Q: A glutamate on one of the target's helices sits right among the binder's loops. What are these two proteins?

A: The target is a bacterial HTH arsR-type domain-containing protein, possibly just one domain of it, and the binder is a nanobody. All structures and binding outcomes here come from models, not measurements.

Q: I have the sequences, with the nanobody numbered straight along its chain.

Target: MSVGSYTCCSPSSKEAKQITFLLDLLKIVSEESRLRLLCILRQGEHCVCELMVHVEMSQSLISHHLKGLREAGVVTDEKRGLRVYYRLTEEGKRITNLLFSIYKKEA

Starting nanobody: QVQLVESGGGLVRTGGSLRLSCAASGSTSGIASYKWYRQAPGLQREWIATIFITGRIDYASSVEGRFTGSRENEETVYLYLNNLEPEDTAVYYCEVYRFVDGRSYWGQGTQVTVSS

Modelled complex:
Amino acid sequence: MSVGSYTCCSPSSKEAKQITFLLDLLKIVSEESRLRLLCILRQGEHCVCELMVHVEMSQSLISHHLKGLREAGVVTDEKRGLRVYYRLTEEGKRITNLLFSIYKKEA
Amino acid sequence: QVQLVESGGGLVRTGGSLRLSCAASGSTSGIASYKWYRQAPGLQREWIATIFITGRIDYASSVEGRFTGSRENEETVYLYLNNLEPEDTAVYYCEVYRFVDGRSYWGQGTQVTVSS
């Protein structure tokens, strides 16, 4: 019997490994607090104090989520004087724009 | 619980090349990044490279252009060391950050020795 193989179902295929990466990436961004931070950062860079104005989260919780996003390569930071500013990486911009395009209002 | 094993170290002459590998086992889902560090005797640990789940790779300026990171799959990354110099002699360590528990895990390291 010639059974066509789905490459995503072959355990060692490139596509099966890509599915695993996609799953972990989705898990990183599929958290309400992180999505709210990404929504704000789409519009430009911010320090934590500015983020606190827009979201109802403590500084420690914001820093926790930013660490996760930074460790994943979705955001990056830069110290400017007394403050640390966060922005989306190129990869973070692609991911964030794709995610928010999913839920676009009616065309 | 993630266990990391570095390998591929050894003795190499100046100008030589090595490929280091870092293999993760155990609960390996949720790894956000692999990081490479090195530590020479009597010196502080030096960050070398970060391989992110997004595909981005960042390098320290001290090794940029000579070292190349790559990710084989979820559980394995490589560090290609090219144009090695005696100053590159160190124990090379792999660290992972696992976002699901917010913890970092470290390997025991692999020795790289560059002779003149």
């Amino acid at each position: 019997m010639s059974v066509g193989s789905y490459t995503c179902c072959s355990p060692s295929s490139k596509e099966a490994k890509q599915i695993t990466f996609l799953l972990d990436l989705l898990k990183i961004v599929s958290e309400e607090s992180r999505l709210r931070l990404l929504c704000i950062l789409r519009q430009g860079e911010h320090c934590v104090c500015e983020l606190m104005v827009h979201v109802e989260m403590s500084q420690s919780l914001i820093s926790h989520h930013l660490k996760g996003l930074r460790e994943a390569g979705v955001v990056t930071d830069e110290k400017r004087g007394l403050r640390v500013y966060y922005r989306l990486t190129e990869e973070g911009k692609r991911i964030t724009n794709l995610l928010f395009s999913i839920y676009k209002k009616e065309a | 619980q993630v266990q990391l094993v570095e390998s591929g170290g050894g003795l190499v002459r100046t100008g030589g090349s090595l490929r280091l590998s870092c293999a993760a086992s155990g609960s390996t889902s949720g790894i956000a990044s692999y990081k490479w560090y090195r530590q020479a005797p009597g010196l502080q640990r030096e960050w070398i490279a970060t391989i992110f789940i997004t595909g981005r790779i960042d390098y320290a300026s001290s090794v940029e252009g000579r070292f190349t990171g790559s990710r084989e799959n979820e559980e394995t990354v490589y560090l290609y060391l090219n144009n090695l110099e005696p100053e590159d002699t160190a124990v090379y360590y792999c660290e992972v950050y696992r976002f699901v528990d917010g913890r970092s895990y470290w390997g025991q390291g692999t020795q790289v020795t560059v002779s003149s």

How does the starting design sit?

A: That glutamate is the target's Glu71, contacted by CDR1, CDR2 and CDR3. CDR2 also reaches the target's Glu91, and the framework rests against its Phe21. Every mutation is in the nanobody, and each mutant is compared with the baseline, the best design so far.

Q: What does phenylalanine 99 to serine do? This CDR3 ring lies against the target's Asp24, Lys27 and Ile28.

A: It is predicted to stabilize the complex and joins the baseline. Ser99 still touches Ile28 and hydrogen-bonds to the target's Arg34 and Gly68 backbone, so this spot probably suits a small polar group. Elsewhere, the binder's Glu72 pairs with the target's Lys17.

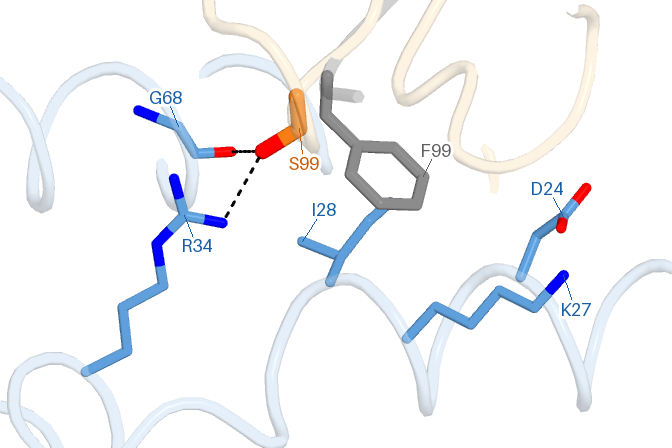
Phenylalanine 99 to serine, with the old side chain gray, the new one orange, and target residues including Ile28, Arg34 and Gly68 blue. Only one of the repeated predictions is pictured each time, with dashes for its possible hydrogen bonds; a bond that most other predictions lack is treated as absent in the text.

Q: And glycine 30 to tyrosine, threonine 54 to alanine and tyrosine 97 to lysine together? The glycine's backbone bonds to the target's Asp24, the threonine touches its Glu91, and the tyrosine its Lys67 and Glu71.

A: This is a far poorer predicted binder. No reliable pose emerges, and the combination cannot show which mutation is responsible.

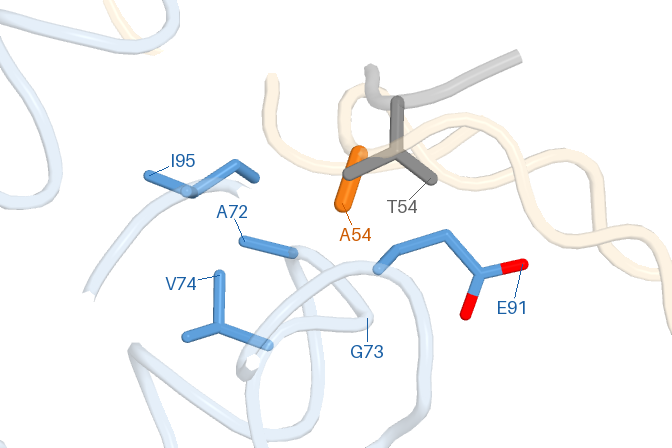
Threonine 54 to alanine near the target's Ala72, Gly73 and Glu91.

Q: What about tyrosine 97 to lysine alone, replacing the CDR3 ring on the target's Lys67 and Glu71?

A: That is expected to hurt. The ring's packing disappears and Lys97 sits near the target's Lys67, where the positive charges likely repel.

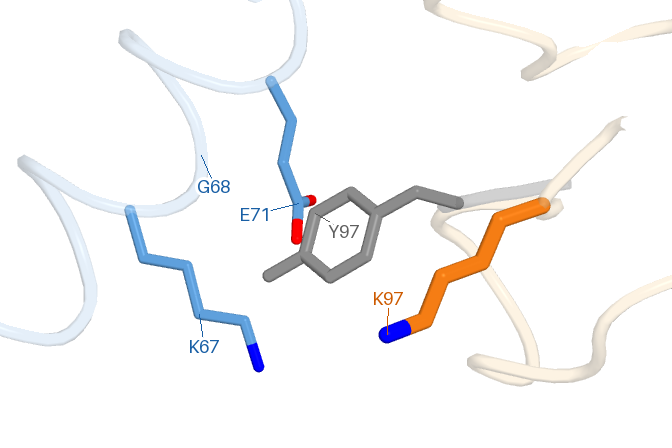
Tyrosine 97 to lysine beside the target's Lys67 and Glu71.

Q: In CDR1, the alanine nestles against the target's Glu71 and Ala72. How does alanine 32 to threonine fare?

A: It is predicted to destabilize the complex. Thr32 reaches the target's Ile28 and bonds to the Glu71 backbone, but the binder's Ser99 loses its hold on Ile28 and Arg34. The branched side chain may crowd a tight space.

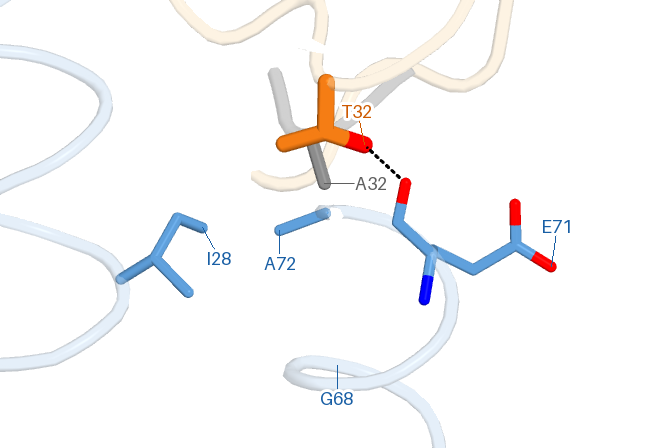
Alanine 32 to threonine among the target's Ile28, Glu71 and Ala72.

Q: And threonine 54 to serine, where CDR2 touches the target's Glu91?

A: The mutant is a poorer predicted binder. Ser54 hydrogen-bonds to Glu91, but contacts with the target's Ala72, Phe21 and Lys17 are lost elsewhere. A small shift in the pose may outweigh the new bond.

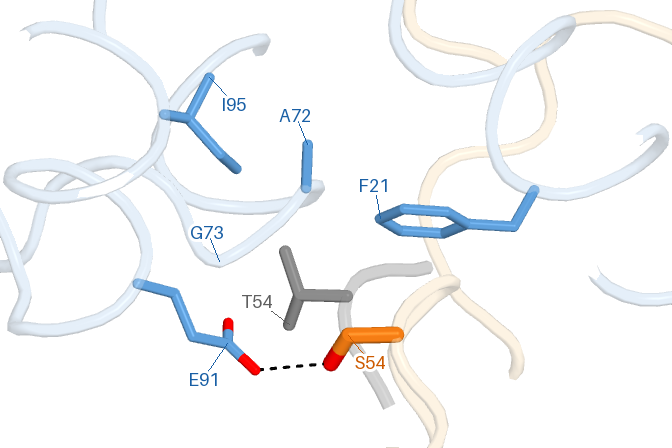
Threonine 54 to serine near the target's Gly73 and Glu91.

Q: A CDR1 lysine forms a salt bridge with the target's Glu71. What happens with lysine 35 to serine?

A: It is expected to hurt badly, and the binder has no dependable placement. Serine is short and uncharged, so the missing salt bridge is the likely cause.

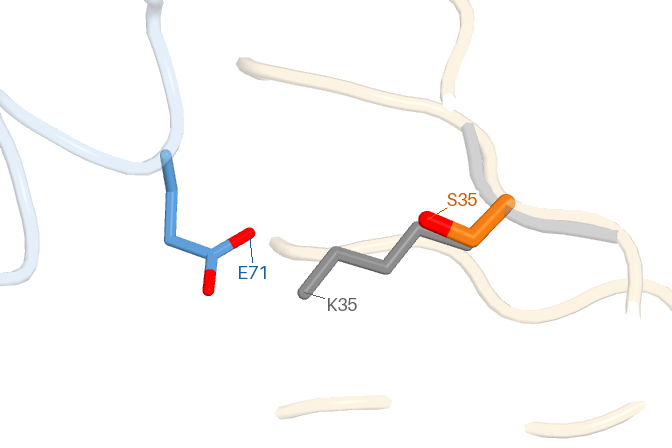
Lysine 35 to serine, laid onto the baseline's pose, with the target's Glu71.

Q: How about tyrosine 97 to glycine, removing the side chain that lies on the target's Lys67 and Glu71?

A: This is predicted to destabilize the complex greatly. Gly97 only grazes Glu71, and contacts with the target's Asp24, Lys17 and Lys27 go too. The ring seems to supply a broad surface that steadies the pose.

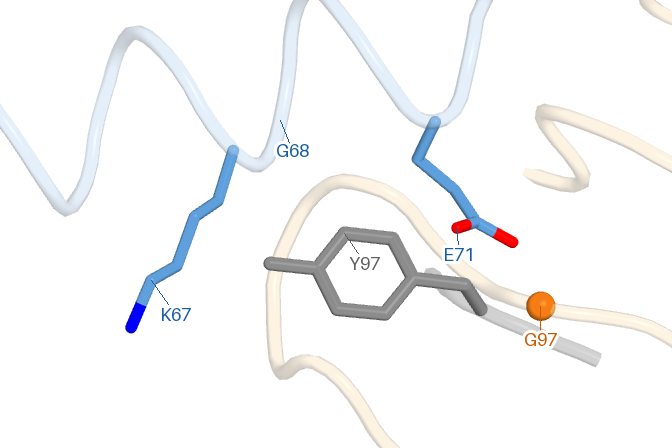
Tyrosine 97 to glycine beside the target's Lys67 and Glu71.

Q: And lysine 35 to tyrosine, again at the salt bridge to the target's Glu71?

A: It gives a much poorer predicted binder, without a trustworthy pose. Neither a small nor a large neutral residue substitutes, suggesting that the positive charge matters.

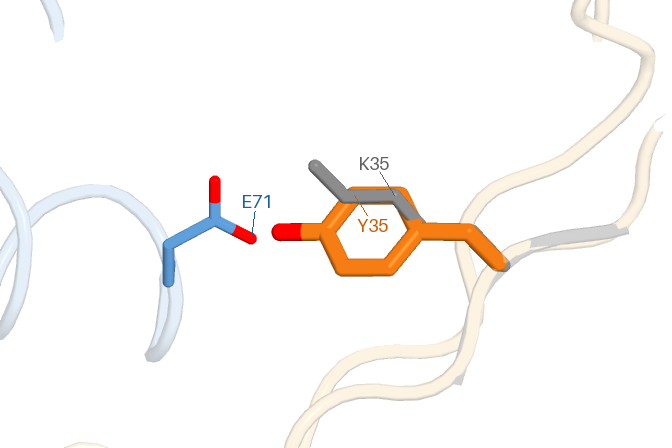
Lysine 35 to tyrosine, laid onto the baseline's pose, with the target's Glu71.

Q: What does threonine 54 to aspartate do at the contact with the target's Glu91?

A: It is expected to hurt severely. The model finds no convincing arrangement, plausibly because the new carboxylate would face the negative Glu91.

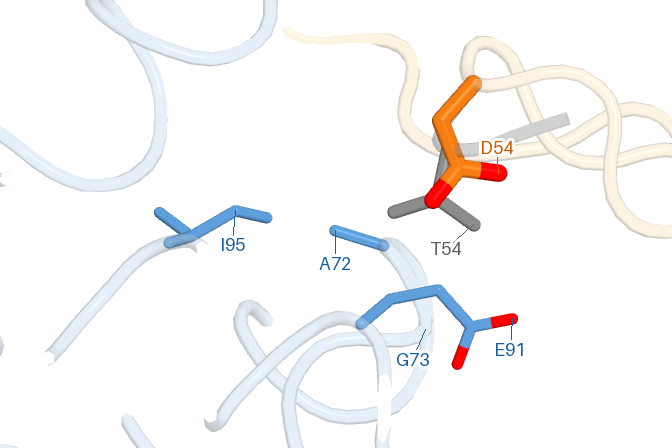
Threonine 54 to aspartate, laid onto the baseline's pose, near the target's Gly73 and Glu91.

Q: Take arginine 56 to proline, tyrosine 97 to leucine and valine 100 to alanine together. The arginine pairs with the target's Glu91, the tyrosine covers its Lys67 and Glu71, and the valine touches its Lys27.

A: The set is predicted to destabilize the complex sharply, leaving the pose uncertain. It removes a salt bridge and a ring, and proline constrains the backbone, but these effects cannot be separated.

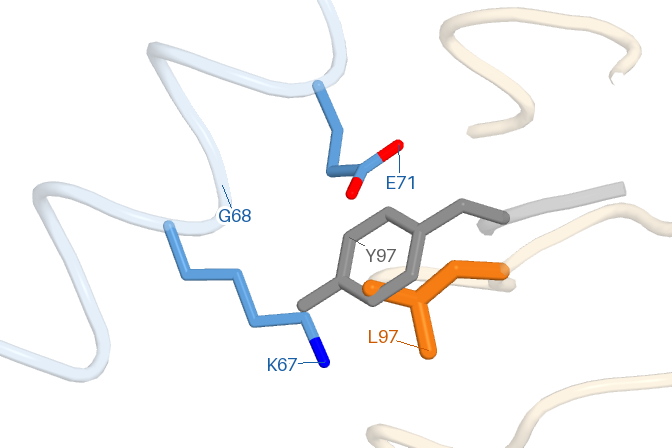
Tyrosine 97 to leucine, laid onto the baseline's pose, beside the target's Lys67 and Glu71.

Q: What about glycine 30 to tyrosine, serine 33 to asparagine and tyrosine 34 to tryptophan, all in CDR1? The glycine's backbone bonds to the target's Asp24, the serine bonds to its Glu71, and the tyrosine has no steady contact.

A: This is a better predicted binder, and all three carry forward. Tyr30 keeps the backbone bond and adds packing on the target's Lys27. Asn33 preserves the bonds to Glu71, and Trp34 makes no steady contact here. The added packing may contribute, though no mutation is isolated, and the gain comes despite Ser99 losing its bonds to the target's Arg34 and Gly68.

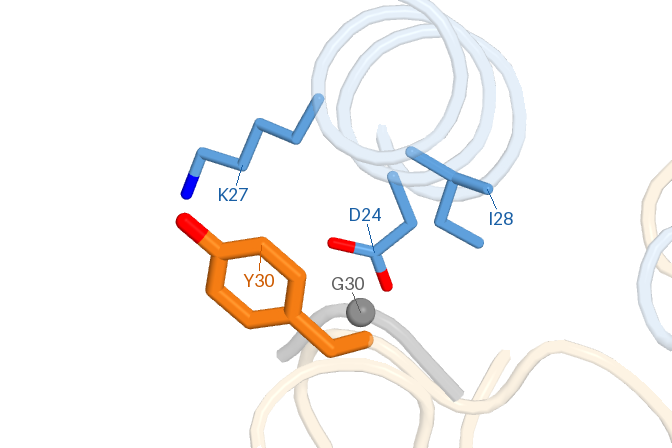
Glycine 30 to tyrosine near the target's Asp24, Lys27 and Ile28.

Q: And tyrosine 30 to aspartate, phenylalanine 52 to leucine and isoleucine 53 to tryptophan? On the target, the tyrosine contacts Asp24 and Lys27, the phenylalanine covers Glu71 through Gly73, and the isoleucine touches Phe21, Asp24, Leu25 and Ala72.

A: Together they are expected to hurt greatly, and no credible pose remains. An acid near the target's Asp24, a lost ring or an oversized tryptophan could each be responsible.

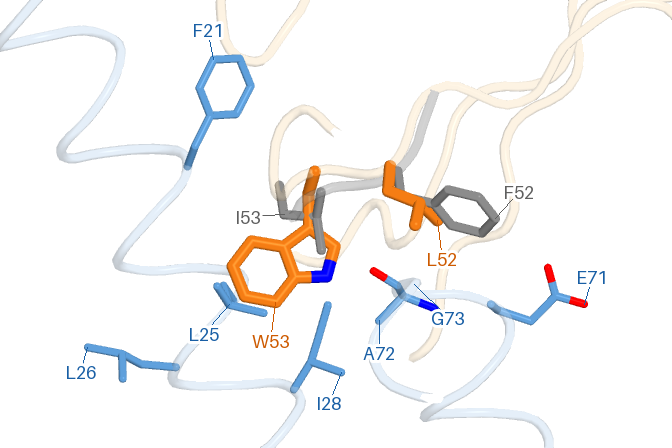
Isoleucine 53 to tryptophan and phenylalanine 52 to leucine, laid onto the baseline's pose, near the target's Phe21, Leu25 and Ala72.

Q: How does alanine 32 to threonine fare on this baseline, where the alanine still touches the target's Glu71 and Ala72?

A: It is again a poorer predicted binder. Thr32 contacts the target's Ile28 and Ala72, while the binder's Ser99 loses Ile28 and Lys35 loses its salt bridge. Both results suggest that extra bulk here disturbs neighboring contacts.

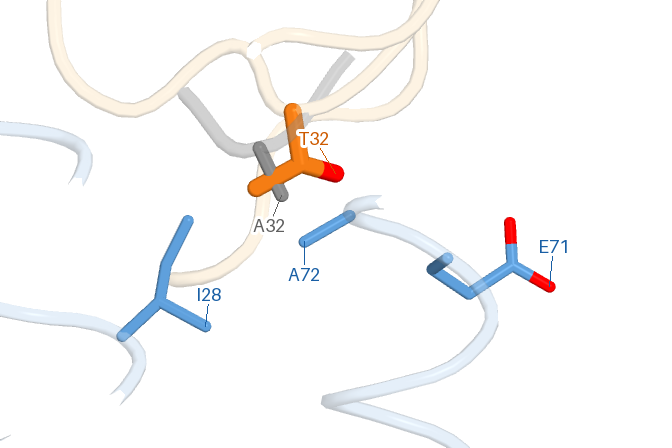
Alanine 32 to threonine beside the target's Ile28, Glu71 and Ala72.

Q: What about threonine 54 to histidine? The threonine now rests on the target's Leu25, Gly73 and Glu91.

A: That is predicted to destabilize the complex. His54 bonds to the backbone of the target's Ala72 and Gly73 but no longer touches Leu25. The ring may fit awkwardly despite its new bonds.

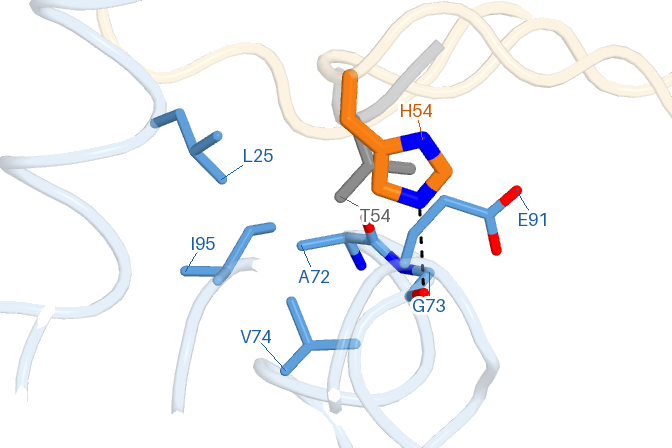
Threonine 54 to histidine near the target's Leu25, Ala72, Gly73 and Glu91.

Q: And threonine 54 to alanine, at that same contact with the target's Leu25, Gly73 and Glu91?

A: Predicted binding is essentially unchanged, so the baseline keeps threonine. Ala54 still touches Gly73 and Glu91, and its backbone bonds to that of the target's Ala72. The hydroxyl and the Leu25 contact appear dispensable. The contacts don't fully explain why alanine is tolerated when serine, on an earlier baseline, is not.

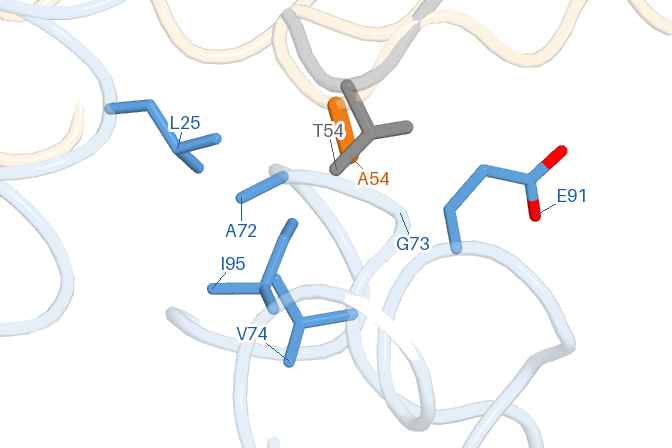
Threonine 54 to alanine near the target's Leu25, Ala72, Gly73 and Glu91.

Q: Consider isoleucine 31 to valine, asparagine 33 to valine and threonine 54 to arginine. The isoleucine brushes the target's Asp24 and Ile28, the asparagine bonds to its Glu71, and the threonine touches its Leu25, Gly73 and Glu91.

A: The mutant is a far poorer predicted binder, with no reliable placement. Valine's side chain cannot hydrogen-bond and arginine may be too large, but neither can be singled out.

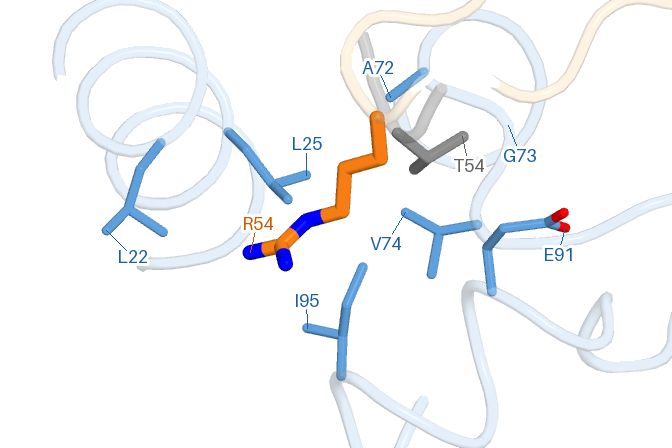
Threonine 54 to arginine, laid onto the baseline's pose, near the target's Leu25, Gly73 and Glu91.

Q: What does serine 99 to aspartate do? The serine currently touches just the target's Ile28.

A: It is expected to help and enters the baseline. Asp99 keeps that contact and forms a salt bridge with the target's Arg34. As with the earlier serine, offering Arg34 a polar partner is the likely benefit.

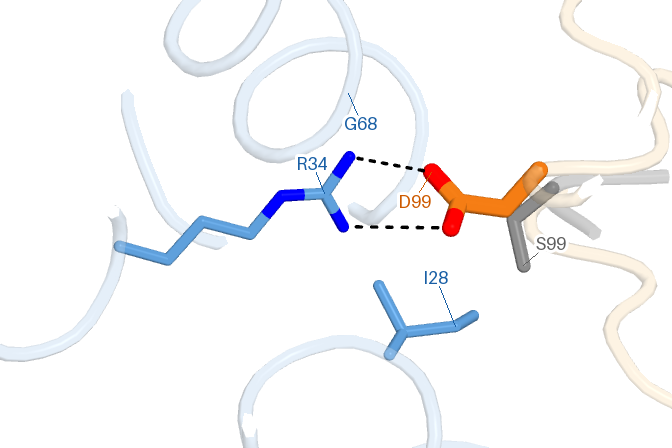
Serine 99 to aspartate beside the target's Ile28 and Arg34.

Q: And tyrosine 97 to arginine, replacing the ring on the target's Lys67 and Glu71?

A: It is predicted to destabilize the complex. Arg97 pairs with Glu71 but sits near the positive Lys67, while the binder's Lys35 loses its salt bridge and Asn33 a hydrogen bond. The arginine appears to compete with existing partners of Glu71.

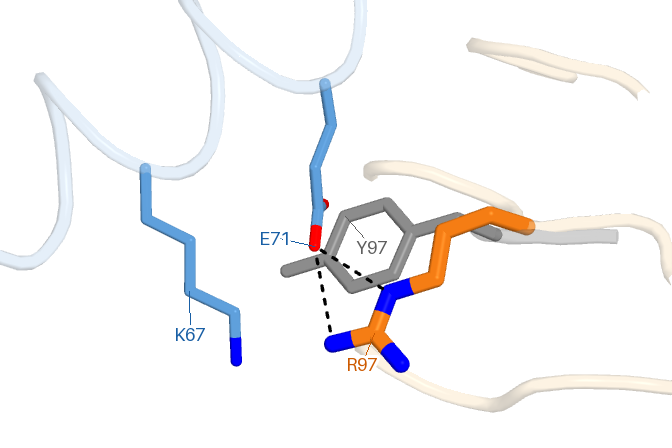
Tyrosine 97 to arginine beside the target's Lys67 and Glu71.

Q: What about asparagine 33 to histidine, threonine 54 to histidine and arginine 56 to phenylalanine? On the target, the asparagine bonds to Glu71, the threonine touches Leu25, Gly73 and Glu91, and the arginine touches Thr89 and pairs with Glu91.

A: They are expected to hurt badly, and the pose is unresolved. His54 is already unfavorable alone, and losing the Glu91 salt bridge may add to that.

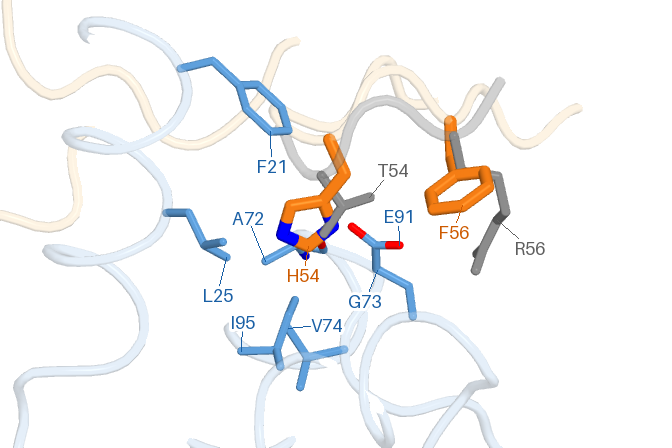
Threonine 54 to histidine and arginine 56 to phenylalanine near the target's Leu25, Gly73 and Glu91.

Q: Which design comes out best?

A: The one carrying Tyr30, Asn33, Trp34 and Asp99. It is a far better predicted binder than the start, with a confidently modelled interface in which Trp34 now touches the target's Phe21.

Final nanobody: QVQLVESGGGLVRTGGSLRLSCAASGSTSYIANWKWYRQAPGLQREWIATIFITGRIDYASSVEGRFTGSRENEETVYLYLNNLEPEDTAVYYCEVYRDVDGRSYWGQGTQVTVSS

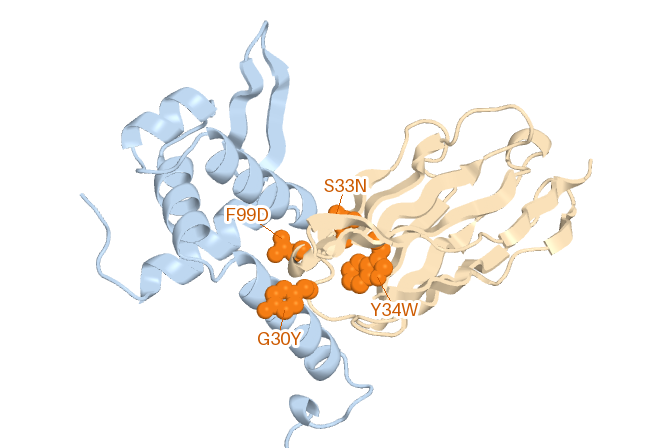
The whole final complex, with the target pale blue, the binder pale orange and side chains differing from the start as orange spheres.

Q: What does this target want from a binder?

A: The predictions favor surrounding the target's Glu71 with a positive Lys35, a hydrogen-bonding residue at 33, a small Ala32 and the neutral ring of Tyr97. They favor a small polar residue at binder position 99, best of those tried an aspartate, facing the target's Arg34, and threonine or alanine at 54.

The binder's Phe52 and Ile53 supply hydrophobic packing around the target's Ala72, Tyr30 lies on its Lys27, and Arg56 pairs with its Glu91, though these positions change only in combinations.

The predictions argue against a neutral residue at 35, a positive charge or glycine at 97, extra bulk at 32, and aspartate, histidine or serine at 54. A new bond is not expected to help if it displaces the contacts around it.